# Designing a minibinder for glutaredoxin

Our target is a glutaredoxin from Pentapetalae.

Target sequence: MIYMKGVPDLPRCGFSSLAVRVLKEYSIPISARNILENVELKNAVKAYSNWPTFPQIFIKGEFIGGSDIILNMHQNGELKEKLKDIMGGSEKAE

Starting binder: QHHPPLNAAERIALARRTLALARSLPARYARLRAIMLRRAAENGGETEDEIDARLDRIFNPYIDEVIEMFDRVNQ

Every structure and outcome we discuss comes from computation, not from measurement.

## 1. Y29->I

If Y29->I goes ahead, we predict that the starting design remains the better binder. In the binder's first helix, isoleucine still touches target F15, but binder F59 loses that target ring and binder R33 leaves target T53. The branched side chain may unsettle its neighbours.

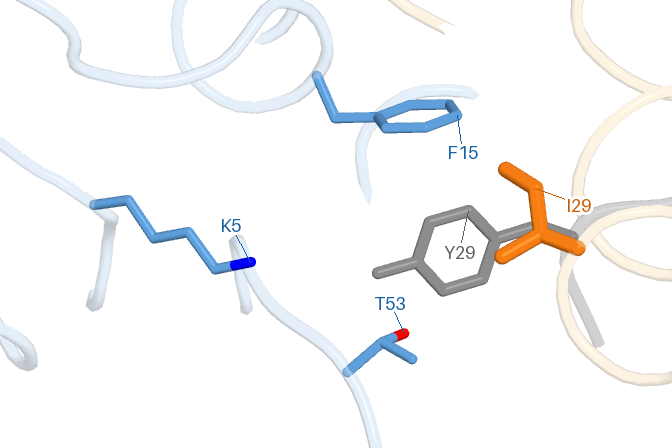
Y29->I near target K5, F15 and T53, with the old side chain gray, the new one orange and target residues blue. These views use one predicted model apiece and draw its polar contacts as dashes; the discussion ignores those that don't recur across predictions.

## 2. L25->W/V66->R

This variant's predicted engagement with the target fades sharply. Binder L25 and V66, on different helices, originally meet target F15 and L18. Now the binder cannot be placed reliably. Extra bulk or a charge on this greasy patch could be responsible.

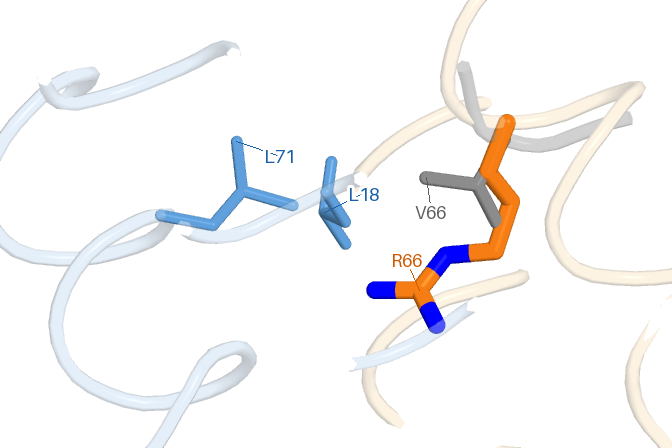
V66->R beside target L18 and L71.

## 3. D56->E/F70->L

The modelled grip is far looser than before. Both mutations lie in the second helix. Glutamate keeps the salt bridge to target K5, but leucine gives up the ring's contacts with target V22, E25 and H74. I suspect that lost coverage matters, though we have changed two things.

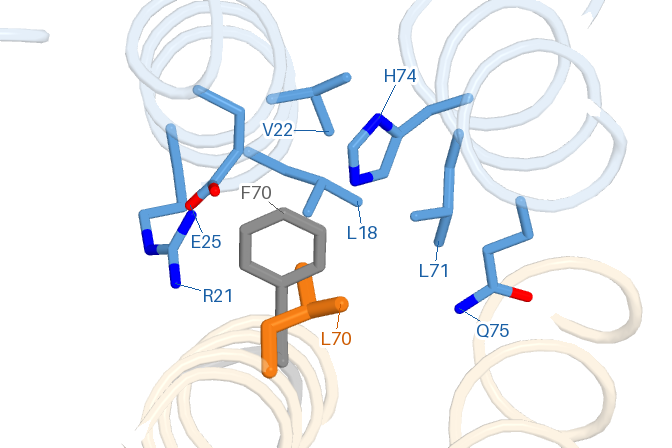
F70->L among target L18, R21, V22, E25, L71, H74 and Q75.

## 4. D52->E

With D52->E, the best design so far is predicted to be roughly matched. Aspartate, in the second helix, only grazes target K5; the longer glutamate forms salt bridges with target K5 and K42. Perhaps water competes for these charges. We keep the starting design.

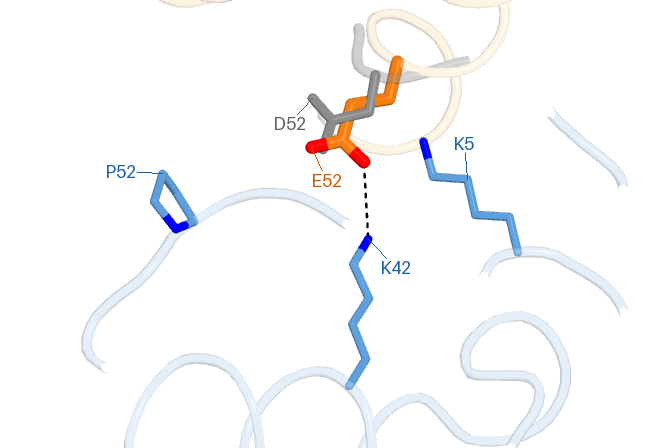
D52->E near target K5, K42 and P52.

## 5. A22->S/V66->A

Predicted engagement drops steeply. Serine in the first helix, like the alanine before it, merely brushes the target around D68 and L71. Alanine at binder position 66 no longer holds target L18. Both changes remove hydrophobic character, which plausibly explains the loss.

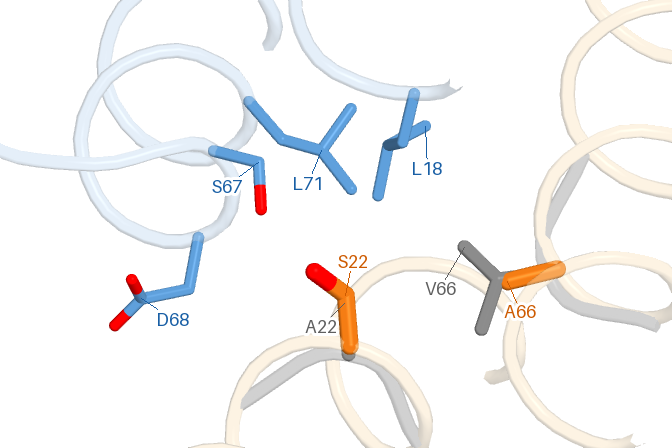
A22->S/V66->A with target L18, S67, D68 and L71.

## 6. L19->S/I67->L

Here the computed grip loosens. In the first helix, serine trades leucine's packing against target L71 and N72 for a hydrogen bond to target Q75. In the second, the new leucine keeps target L18 but shifts from S17 to R21. Either change could be costly.

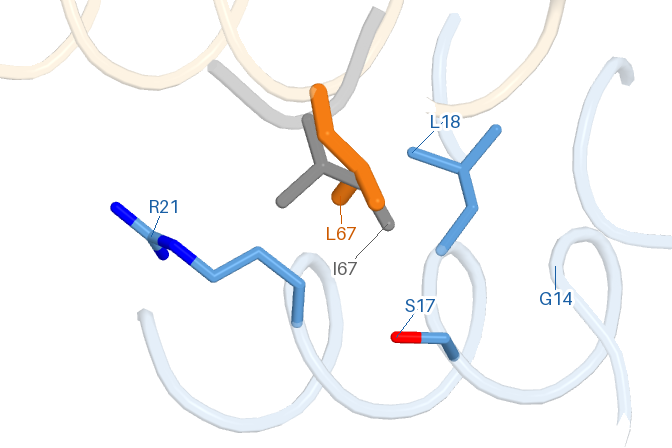
I67->L beside target G14, S17, L18 and R21.

## 7. V66->F/D71->Q

If V66->F/D71->Q goes ahead, the best design so far is predicted to bind far better than the variant. No dependable bound arrangement emerges. Phenylalanine may crowd target L18, where valine fitted, and neutral glutamine cannot reproduce binder D71's salt bridge to target R21.

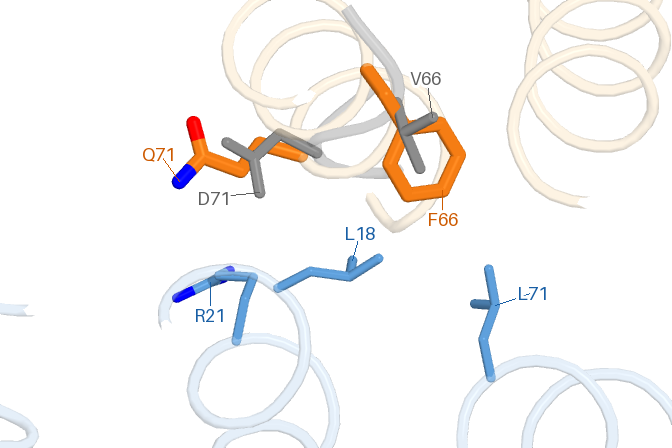
V66->F/D71->Q with target L18, R21 and L71.

## 8. R33->N/N60->Q

Predicted engagement holds about steady. Replacing binder R33 removes a positive charge near target K46, but also a contact with target T53. Glutamine preserves binder N60's hydrogen bond to the backbone of target G14. The pair seems tolerated, but we do not keep it.

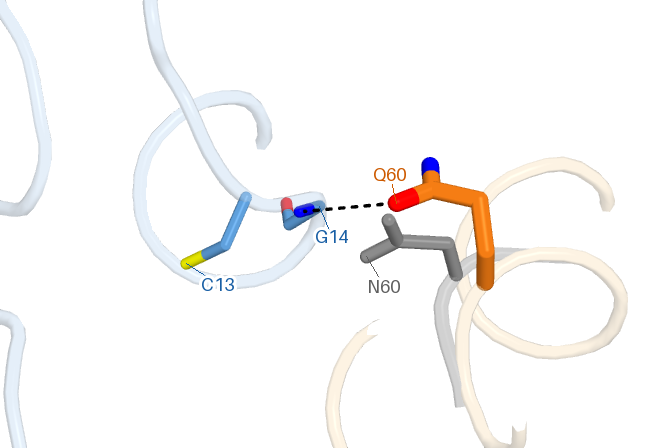
N60->Q beside target C13 and G14.

## 9. L19->I/N74->D

The modelled grip is much looser. Isoleucine shifts from target N72 to Q75, and binder A15 loses its backbone hydrogen bond to that glutamine. Aspartate, near the binder's C-terminus, pairs with target R21 but sits close to target E25, where repulsion may offset the gain.

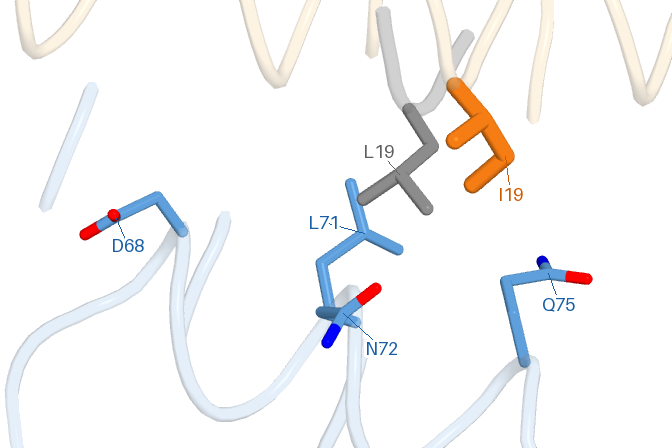
L19->I near target D68, L71, N72 and Q75.

## 10. A9->G/D56->E

With this pair, the best design so far is expected to stay ahead. Binder position 9 has no lasting target contact either way, and glutamate retains aspartate's partners, target K5 and C13. The contacts don't explain the decline, although glycine may destabilize the first helix.

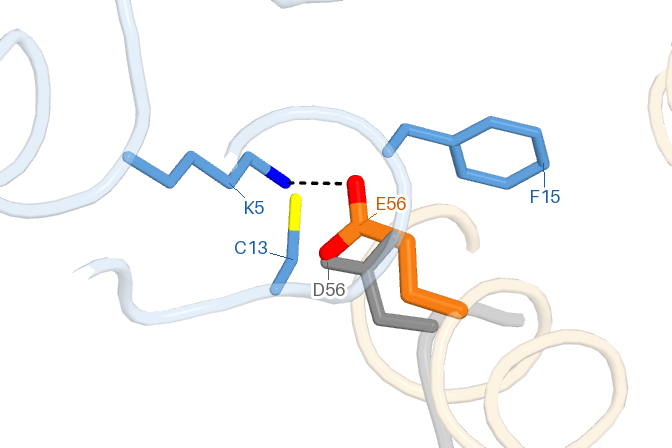
D56->E with target K5, C13 and F15.

## 11. F70->Y/D71->H

This variant's predicted engagement fades. Tyrosine hydrogen-bonds to target E25 but loses phenylalanine's packing against target R21 and H74. Histidine replaces the salt bridge to target R21 with a hydrogen bond and packing. The new interactions apparently fall short of the old.

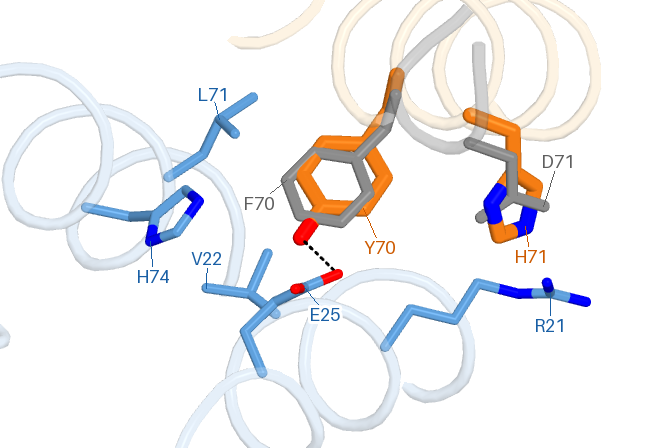
F70->Y/D71->H among target R21, V22, E25, L71 and H74.

## 12. Y29->P/I63->M

The computed grip is far looser. Proline still touches target F15, while methionine, in the second helix, keeps target G14 and F15 and adds L18. Nothing in those contacts accounts for the result. Proline lacks the backbone NH a helix needs, so it is my suspect.

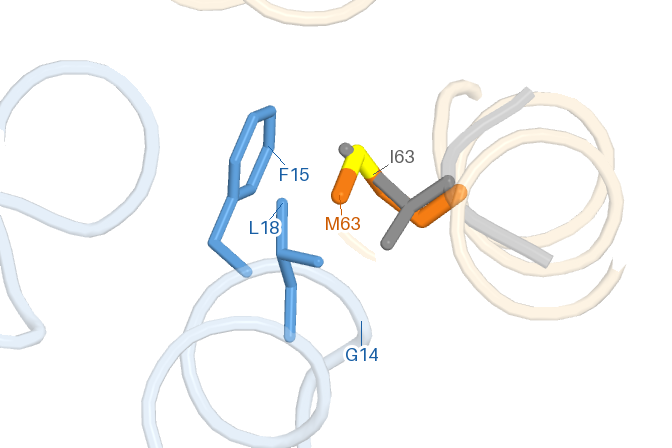
I63->M against target G14, F15 and L18.

## 13. I63->K

If I63->K goes ahead, we predict the best design so far remains much the better binder. Lysine contacts target G14 and F15, just as isoleucine does. But it brings a charge to a nonpolar surface, and shedding the water around that charge is probably expensive.

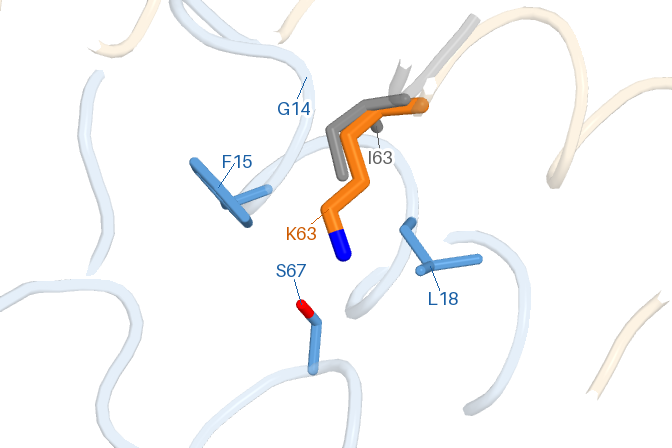
I63->K near target G14, F15, L18 and S67.

## 14. L19->Q/D52->H

Predicted engagement weakens. Glutamine hydrogen-bonds to target N72 but gives up target L71, while histidine settles against target T53. Binder A15 also loses its bond to target Q75, and binder L25 leaves target F15. Again, polar contacts may be poor substitutes for leucine's packing.

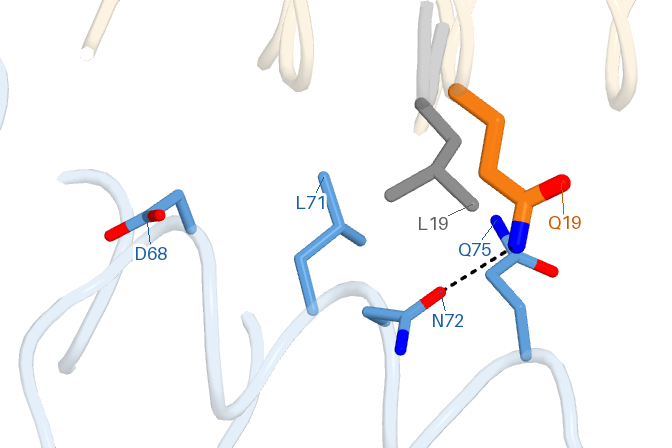
L19->Q with target D68, L71, N72 and Q75.

## 15. I63->L

The modelled grip is tighter than before. Leucine keeps target G14 and F15 and also reaches L18. It is just as greasy as isoleucine but branches farther from the backbone, which seems to fit this patch better. We carry I63->L forward in the new best design so far.

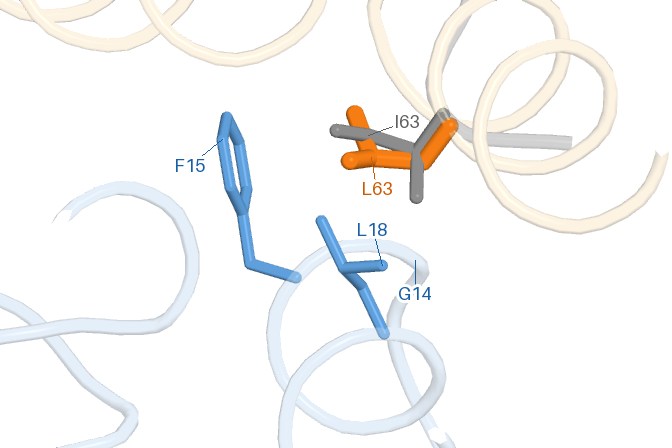
I63->L against target G14, F15 and L18.

## 16. L19->I/F70->Y

With these mutations, the best design so far is predicted to remain far ahead. Isoleucine leaves target L71 and N72 for Q75, and binder A15's bond to Q75 disappears again. Tyrosine hydrogen-bonds to target H74, while binder N74 loses its own bond there. Both mutations may disturb this end of the interface.

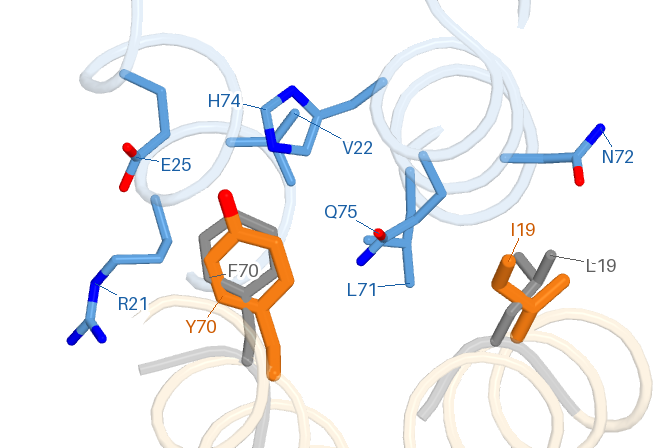
L19->I/F70->Y among target R21, V22, E25, L71, N72, H74 and Q75.

## 17. Y29->A

Predicted engagement stays about level. Alanine loses contact with target F15, while binder D56 gains packing against target K5. So the tyrosine ring looks dispensable here, and the earlier trouble with isoleucine and proline may reflect their poorer fit in a helix. We keep tyrosine.

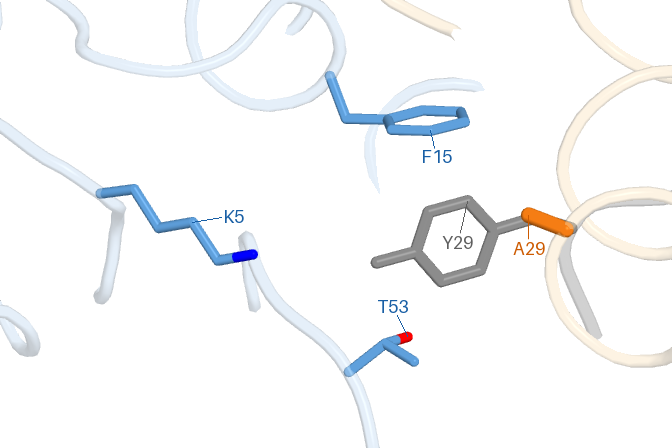
Y29->A near target K5, F15 and T53.

## 18. P26->E/L63->M

The computed grip tightens. Glutamate, in the first helix, keeps proline's contacts with target F15 and D68 and hydrogen-bonds to target S67, despite D68's like charge. Methionine covers the same target G14, F15 and L18 as leucine. Binder Y29 gains a hydrogen bond to target K5, and binder N60 now touches target C13.

Removing a helical proline may help, but we cannot divide the credit. We keep both mutations, and methionine's presence here strengthens our suspicion of proline in trial 12.

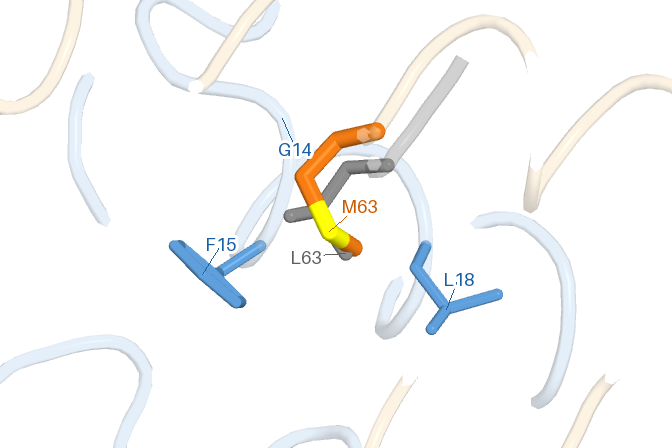
L63->M against target G14, F15 and L18.

## What this target asks of a binder

Our best design overall carries P26->E/I63->M and is predicted to bind better than the start.

Final binder: QHHPPLNAAERIALARRTLALARSLEARYARLRAIMLRRAAENGGETEDEIDARLDRIFNPYMDEVIEMFDRVNQ

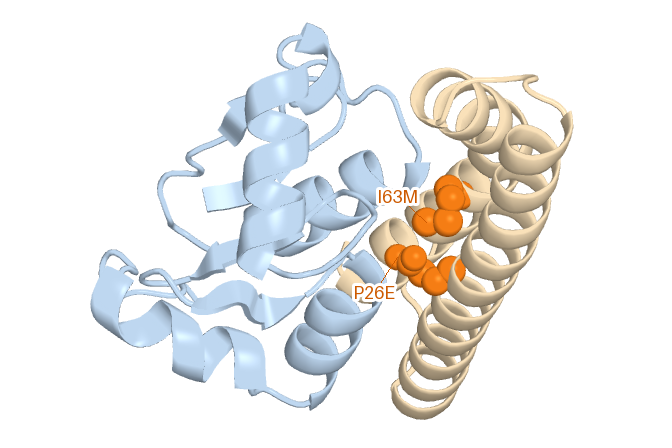
The final complex, with the target pale blue, the binder pale orange and side chains that differ from the start as orange spheres.

The predictions favor hydrophobic cover over target G14, F15 and L18. That means leucine or methionine at binder position 63, supported by binder L25, F59, V66 and I67. Avoid lysine at 63, and be wary of resizing V66, although its replacements all came with a second mutation.

Toward target L71, they favor leucine at binder position 19 and phenylalanine at 70. Every variant replacing either fares worse, again always in paired changes.

Around that core, the favored design keeps binder E48, D49, D56 and D71 opposite target K46, K42, K5 and R21, respectively. Binder N60 bonds to the target's backbone, and binder E26 to target S67. Binder positions 29, 33 and 52 allow some freedom, but avoid isoleucine at 29 and be cautious about adding proline or glycine to the first helix. Above all, the predictions favor keeping the nonpolar packing intact over trading it for another hydrogen bond or salt bridge.